# Substitutions in a nanobody against a Desulfovibrio YhcH/YjgK/YiaL family protein

The site on this target, a YhcH/YjgK/YiaL family protein from Desulfovibrio, is chemically mixed. Acidic, basic, polar and hydrophobic side chains share a patch of strands and loops, so a group that suits one residue may be a poor partner for its neighbour. The problem is to match that patchwork with the loops of a nanobody (VHH).

Target sequence: MILDRLENWSRYFSSPLMDQVRACLAGLGPDSALGERPIQDRDAWVNVFEGRLRPLDQALFEAHRIYADVQVVLAGQDSCGWAPLAGLVPQGEYDPAKDVAFFQLPSSPPDFFTLQPGLFAVFFPDDGHLPQIGGPGTVLKAVAKIRVDLLK

Starting nanobody: QVQLVESGGGLVQAGGSLRLSCAASERNDDINLMGWFRQAPGKEREFVAAITMTRGRTDYADSVKGRFTISRDNNKNTISLQMNSLKPEDTAVYYCAALFGDGSPRNEDDYDHWGQGTQVTVSS

Predicted complex (target, then binder):
Amino acid sequence: MILDRLENWSRYFSSPLMDQVRACLAGLGPDSALGERPIQDRDAWVNVFEGRLRPLDQALFEAHRIYADVQVVLAGQDSCGWAPLAGLVPQGEYDPAKDVAFFQLPSSPPDFFTLQPGLFAVFFPDDGHLPQIGGPGTVLKAVAKIRVDLLK
Amino acid sequence: QVQLVESGGGLVQAGGSLRLSCAASERNDDINLMGWFRQAPGKEREFVAAITMTRGRTDYADSVKGRFTISRDNNKNTISLQMNSLKPEDTAVYYCAALFGDGSPRNEDDYDHWGQGTQVTVSS
Repeated sequence: MILDRLENWSRYFSSPLMDQVRACLAGLGPDSALGERPIQDRDAWVNVFEGRLRPLDQALFEAHRIYADVQVVLAGQDSCGWAPLAGLVPQGEYDPAKDVAFFQLPSSPPDFFTLQPGLFAVFFPDDGHLPQIGGPGTVLKAVAKIRVDLLK
Repeated sequence: QVQLVESGGGLVQAGGSLRLSCAASERNDDINLMGWFRQAPGKEREFVAAITMTRGRTDYADSVKGRFTISRDNNKNTISLQMNSLKPEDTAVYYCAALFGDGSPRNEDDYDHWGQGTQVTVSS
């Protein structure tokens, strides 16, 4: 996974597609409208949504196979858990329509970080992630979906 | 189980107004967002508008922006859609929907519960 400041984006990405993703994310703020912003067909898009924070015991780890996540907080903060996918136990089956699989919480506590405005996180397919832990409350987020084979 | 009940549909002349309402059958503090979709005869269902049940943030389809206003009542599991300057192309069945997760407001597959629909007919 990646966690860094948006200003350091070019340490990780240098393609024209990822330049467009960065430009979209950089233009978003706490007053941004909800909804999808297309970048390139089904190769990349950005969705702005208001997420509900949830207690740890009501959450499952998730991972994706086709798309990588780039997650940015626009307002509030997101306590997000991370674990390597190889160590997680599946719960249910992969949903190809939503590109998501869920995993049980491990018996030992996962690693956590706080995603705040000005930061970005990237979750690759082998990154189990556990976003929006805490609450009660909300967070305004932007999530870019980029086909993992185009993530350059 | 949440059930959604739409009301307020009907027949109206072009340029007129209607107000739709949608109520959840029971309170559910886990509803993150509620929205409206519509389906005209022979067409696919399309997004109209959505509102978050927590802070009241909104999203509108371009075709309705500036004409339609989604709102929530003091009861956070009830929403309304004020439809002004109605056109014949707004004729459709309007569906209320509720989304519990972090899905996109515009993606109908992300919504968990749907109402039965209410007919809106705009005559020219």

Residues are numbered sequentially along each chain, not by an antibody scheme. Every structure here is computed rather than measured, as is every verdict on whether binding rises, falls or holds steady.

Each mutant carries one substitution in the nanobody and is compared with the working design, the best so far. Initially that is the starting nanobody, which cannot be placed reliably on the target.

## N32K

Is the N32K mutant predicted to be a stronger binder than the working design, or a weaker one?

Result: A weaker one. Lysine lengthens this CDR1 side chain and adds a positive charge. Neither version docks convincingly, so contacts cannot explain the decline, and N32 stays.

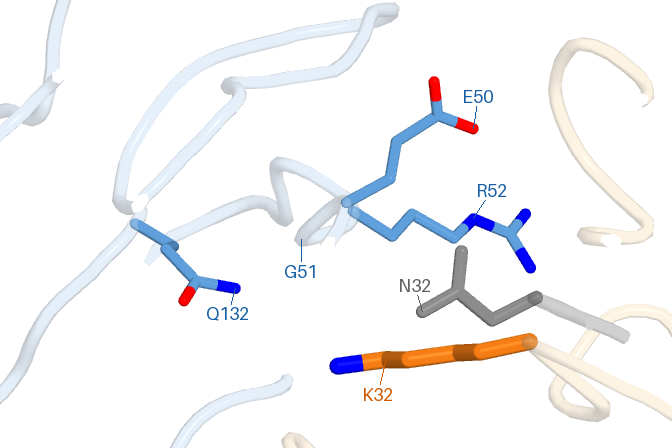
N32K near the target's E50, G51, R52 and Q132, with the old side chain gray, the new one orange and target residues blue. Here and below, any dashes link polar atoms that lie close in one sampled model; the description keeps to bonds found in a majority of the models.

## D102V

Does D102V weaken or strengthen modelled binding to the target?

Result: It weakens it. A branched hydrocarbon replaces a carboxylate in CDR3. The binding position is uncertain before and after, leaving the cause open, and D102 is retained.

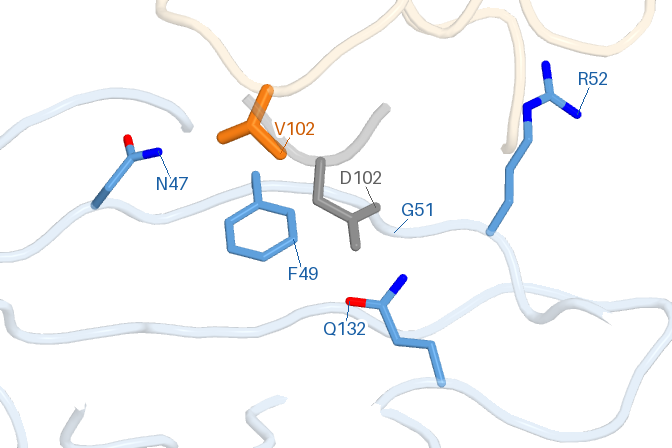
D102V with the target's N47, F49, G51, R52 and Q132.

## D29E

What is the expected affinity change for the D29E mutant?

Result: None to speak of. Glutamate keeps the charge of this CDR1 residue and adds a methylene group. There is still no dependable model of the complex, and the working design is unchanged.

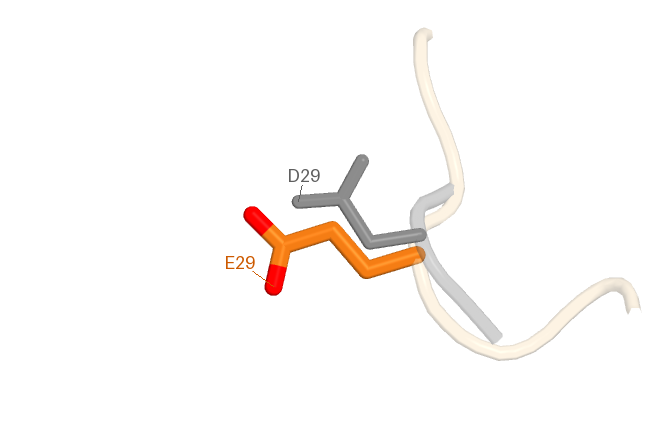
D29E, with no target residue near enough to be drawn.

## I31F

Following I31F, how does predicted binding compare with that of the working design?

Result: It is better. With isoleucine, the nanobody has no settled position. With phenylalanine, it docks, and the backbone of F31 hydrogen-bonds to the target's R52. That bond does not involve the ring, so the benefit may be indirect, perhaps through the shape of CDR1. I31F joins the working design.

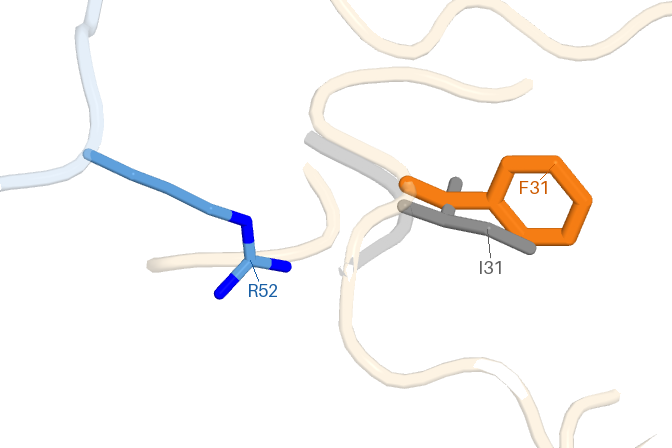
I31F beside the target's R52.

## T54D

Does the T54D mutant hold the target more tightly in the model?

Result: Seemingly yes, and by a wide margin. In CDR2, T54 hydrogen-bonds to the target's E50 and rests against E50, R52 and T138. Aspartate instead concentrates on T138, touching it and hydrogen-bonding to both its side chain and its backbone. A carboxylate is a good acceptor for such bonds, which plausibly outweighs having the like charge of E50 nearby.

Elsewhere, the nanobody's D30 backbone now bonds to the target's R52, its F100 leans on that arginine, and its D102 meets the target's G51. The D102 backbone loses a bond to the target's N47, while an unfavorable approach of the nanobody's D110 to the target's E36 disappears. T54D is carried forward.

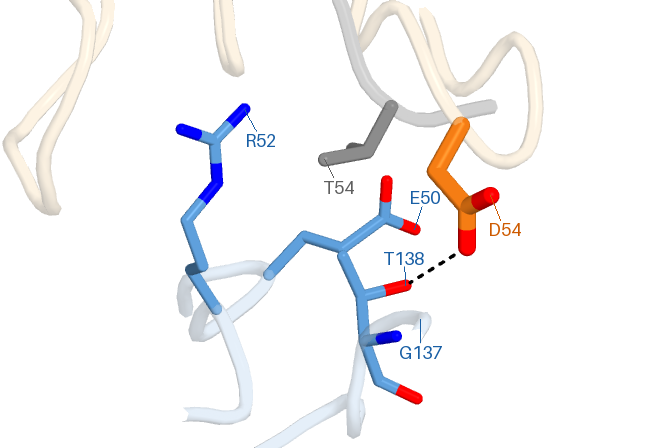
T54D with the target's E50, R52, G137 and T138.

## D102S

Would the D102S mutant be expected to bind more strongly than the working design, or more weakly?

Result: Far more weakly. D102 in CDR3 lies against the target's F49 and G51, and hydrogen-bonds to its Q132 and the backbone of its R52. With serine, the docking becomes unreliable. Since valine also did worse here, the position probably needs the reach and acceptor oxygens of a carboxylate. D102 stays.

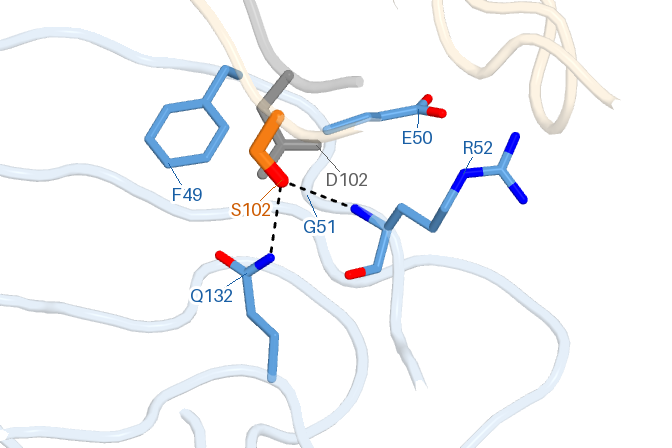
D102S with the target's F49, E50, G51, R52 and Q132.

## F31W

Is F31W predicted to weaken or strengthen binding?

Result: To weaken it greatly. In the working design, F31 in CDR1 now only grazes the target's R52, and the larger tryptophan does no more. The nanobody's N32 stops resting on R52, while its R55 gains a hydrogen bond to the backbone of the target's T138. These shifts hardly account for so large a loss, and F31 is kept.

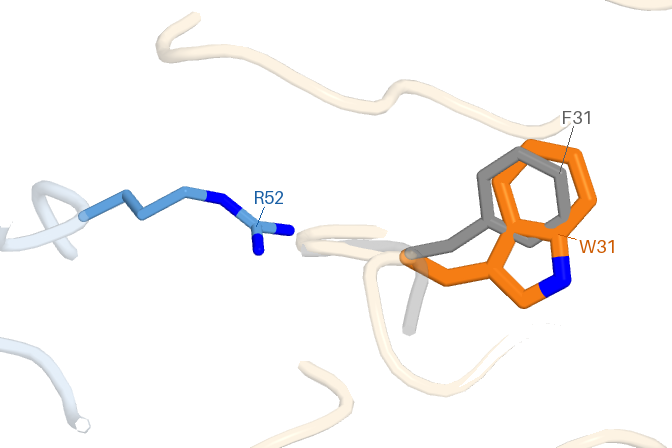
F31W beside the target's R52.

## F31E

What change in affinity is expected from F31E?

Result: A large decrease. Glutamate could in principle pair with the target's R52, which F31 merely brushes, yet this mutant finds no trustworthy position on the target. Phenylalanine outperforms isoleucine, tryptophan and glutamate, suggesting that its particular size and shape support the loop. It remains in place.

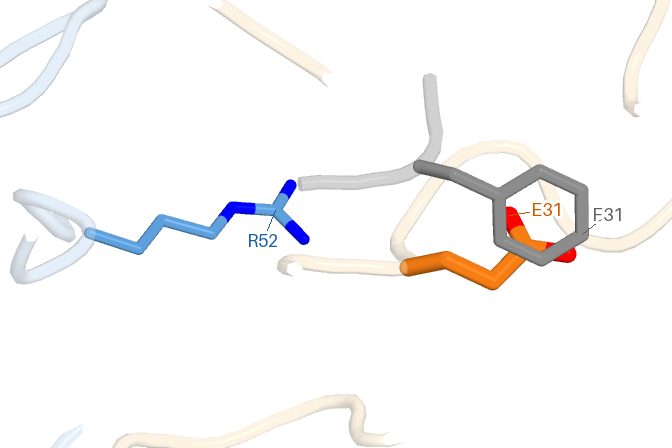
F31E beside the target's R52.

## T52N

After T52N, how does the nanobody compare with the working design in computed binding?

Result: It binds much worse. The nanobody's T52, in CDR2, sits against the target's E50 and hydrogen-bonds to it. Asparagine can also donate a hydrogen bond, but the modelled complex becomes doubtful. A compact hydroxyl group may meet the carboxylate at a distance that the longer amide cannot match. T52 is retained.

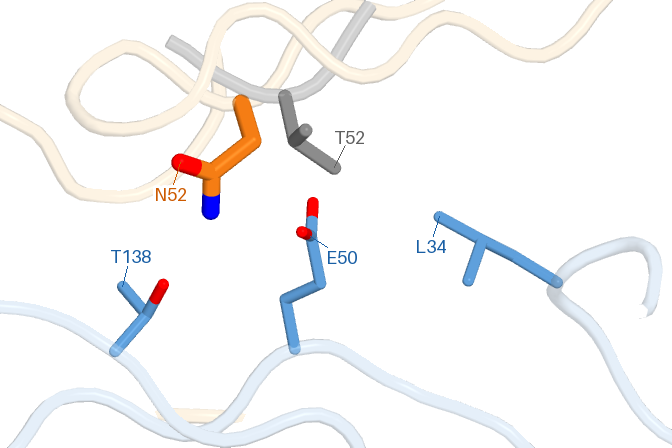
The nanobody's T52N with the target's L34, E50 and T138.

## D54L

Is the D54L mutant predicted to grip the target more tightly?

Result: Seemingly not; its grip loosens sharply. Leucine removes the negative charge near the target's E50, but its side chain cannot make aspartate's hydrogen bonds to the target's T138. No convincing docking remains. Those bonds appear to matter more than relief from repulsion, and D54 stays.

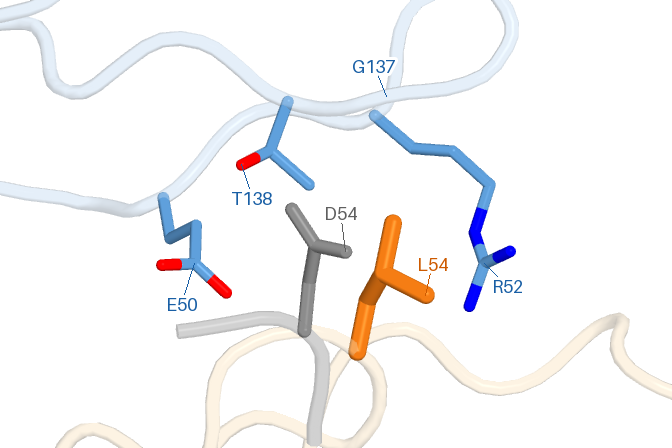
D54L with the target's E50, R52, G137 and T138.

## N32D

Which better describes the N32D mutant in the predictions: a stronger binder or a weaker one?

Result: A much weaker one. N32 in CDR1 hydrogen-bonds to the backbone of the target's E50 and lies against its R52. Aspartate has nearly the same shape but no side-chain donor, and the nanobody can no longer be placed with assurance. Lysine also did worse, so a short, neutral amide seems to suit this spot. N32 is kept.

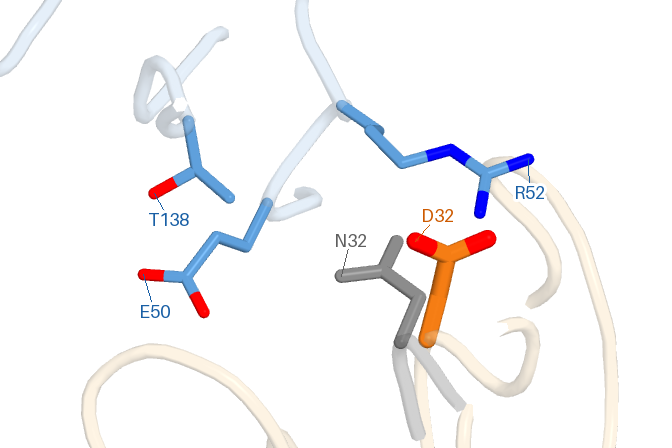
N32D with the target's E50, R52 and T138.

## R55N

Does R55N weaken or strengthen the computed interaction?

Result: It weakens it severely. R55 in CDR2 rests on the target's E50 and bonds to it through its own backbone. Asparagine still touches E50 and hydrogen-bonds to both E50 and T138 on the target. However, the nanobody's D54 loses its bond to the T138 backbone, and its F100 leaves the target's R52.

New local bonds can thus come with losses elsewhere. Arginine's positive charge may also help D54 tolerate the nearby E50. R55 stays.

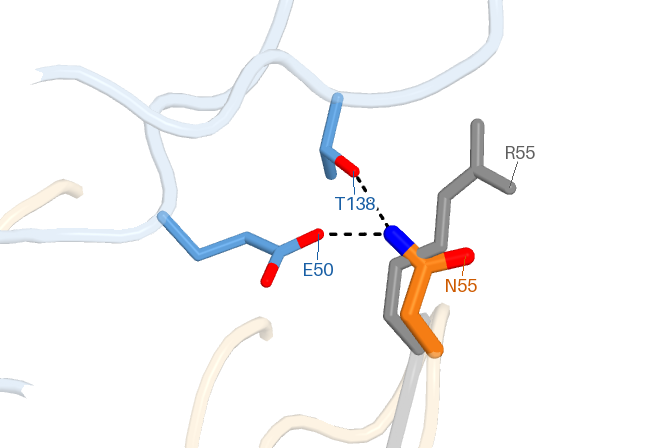
R55N with the target's E50 and T138.

## D54P

What is the expected effect of D54P on affinity?

Result: A steep decrease. Proline still touches the target's T138 but makes none of aspartate's hydrogen bonds. The nanobody's D30, N32 and F100 all lose contacts with the target's R52, although its S104 reaches the target's E36. As with leucine, the missing polar bonds are a likely cause, and proline may also distort CDR2. D54 is retained.

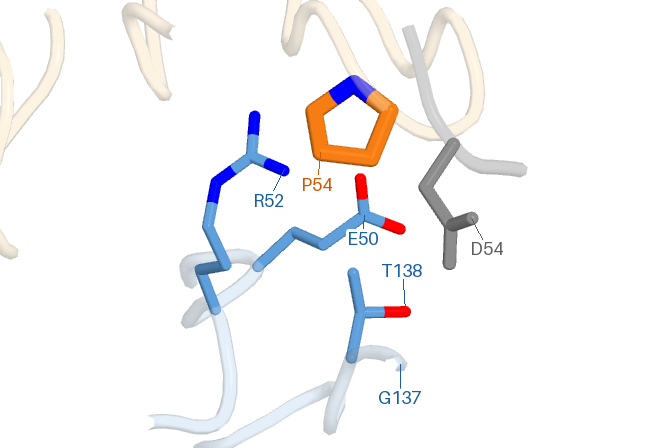
D54P with the target's E50, R52, G137 and T138.

## P105V

Following P105V, how does modelled binding compare with that of the working design?

Result: It is far better. Proline and valine at this CDR3 position both nestle against the target's L34, a natural partner for a hydrophobic side chain. The neighbouring S104 gains contact with the target's E36, but it also does so in D54P, so that contact alone is no guarantee of improvement. Removing proline's ring may let the loop settle more comfortably. P105V enters the working design.

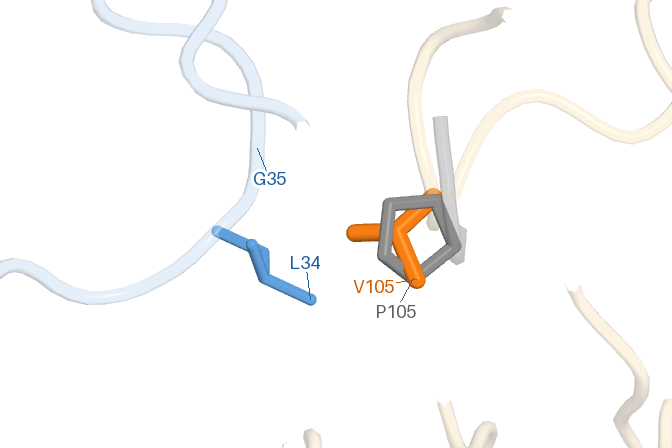
P105V with the target's L34 and G35.

## G103R

Is the G103R mutant expected to hold on to the target more tightly?

Result: Seemingly not; its grip is far looser. G103 in CDR3 hydrogen-bonds through its backbone to the target's N47. With arginine, the nanobody's placement becomes uncertain. The close backbone approach may leave no room for a bulky side chain, or may require glycine's flexibility. G103 stays.

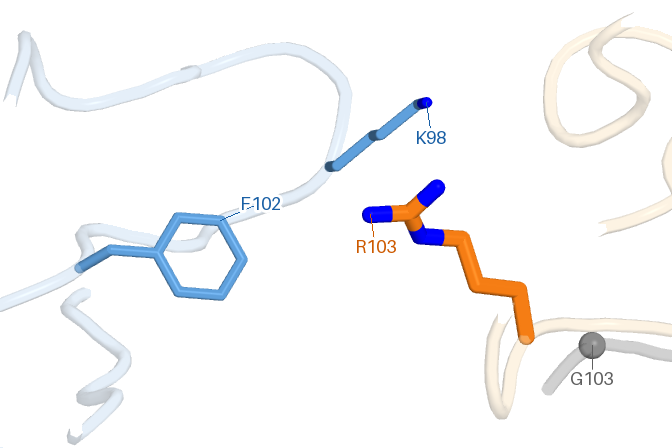
G103R with the target's K98 and F102.

## What this target wants from a binder

The best design overall combines I31F, T54D and P105V. It is predicted to bind far better than the starting nanobody, with a confidently modelled interface.

Final nanobody: QVQLVESGGGLVQAGGSLRLSCAASERNDDFNLMGWFRQAPGKEREFVAAITMDRGRTDYADSVKGRFTISRDNNKNTISLQMNSLKPEDTAVYYCAALFGDGSVRNEDDYDHWGQGTQVTVSS

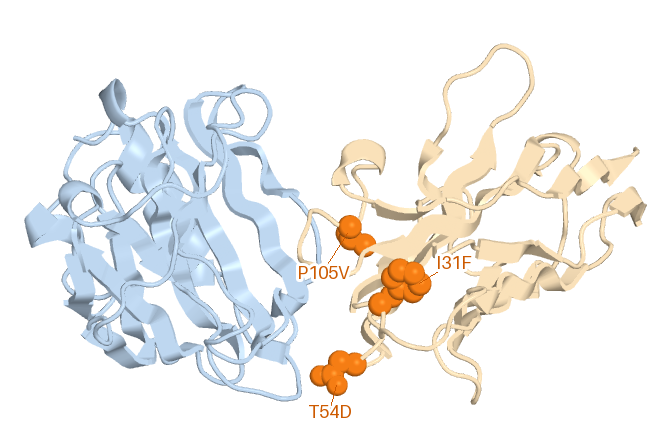
The whole final complex, with the target pale blue, the nanobody pale orange and the side chains that differ from the start as orange spheres.

The predictions favor precise polar contacts along the target's strands. In CDR2, they favor a carboxylate at 54 for the target's T138, with a small hydroxyl at 52 and arginine at 55 against the target's E50. The nanobody's R57, never varied, forms a salt bridge with E50, bonds to the backbone of the target's P30 and touches its L34 and L140.

In CDR1, the preference is for phenylalanine at 31, despite its slight contact, and a neutral amide at 32 for the target's E50 backbone. The backbones of the nanobody's D30 and F100 engage the target's R52. In CDR3, the predictions favor aspartate at 102 for the target's Q132 and R52 backbone, glycine at 103 beside its N47, and valine at 105 against its L34.

They disfavor nonpolar residues at nanobody position 54, a charge at 32, a larger ring or an acid at 31, asparagine at 52 or 55, loss of the carboxylate at 102, and arginine at 103.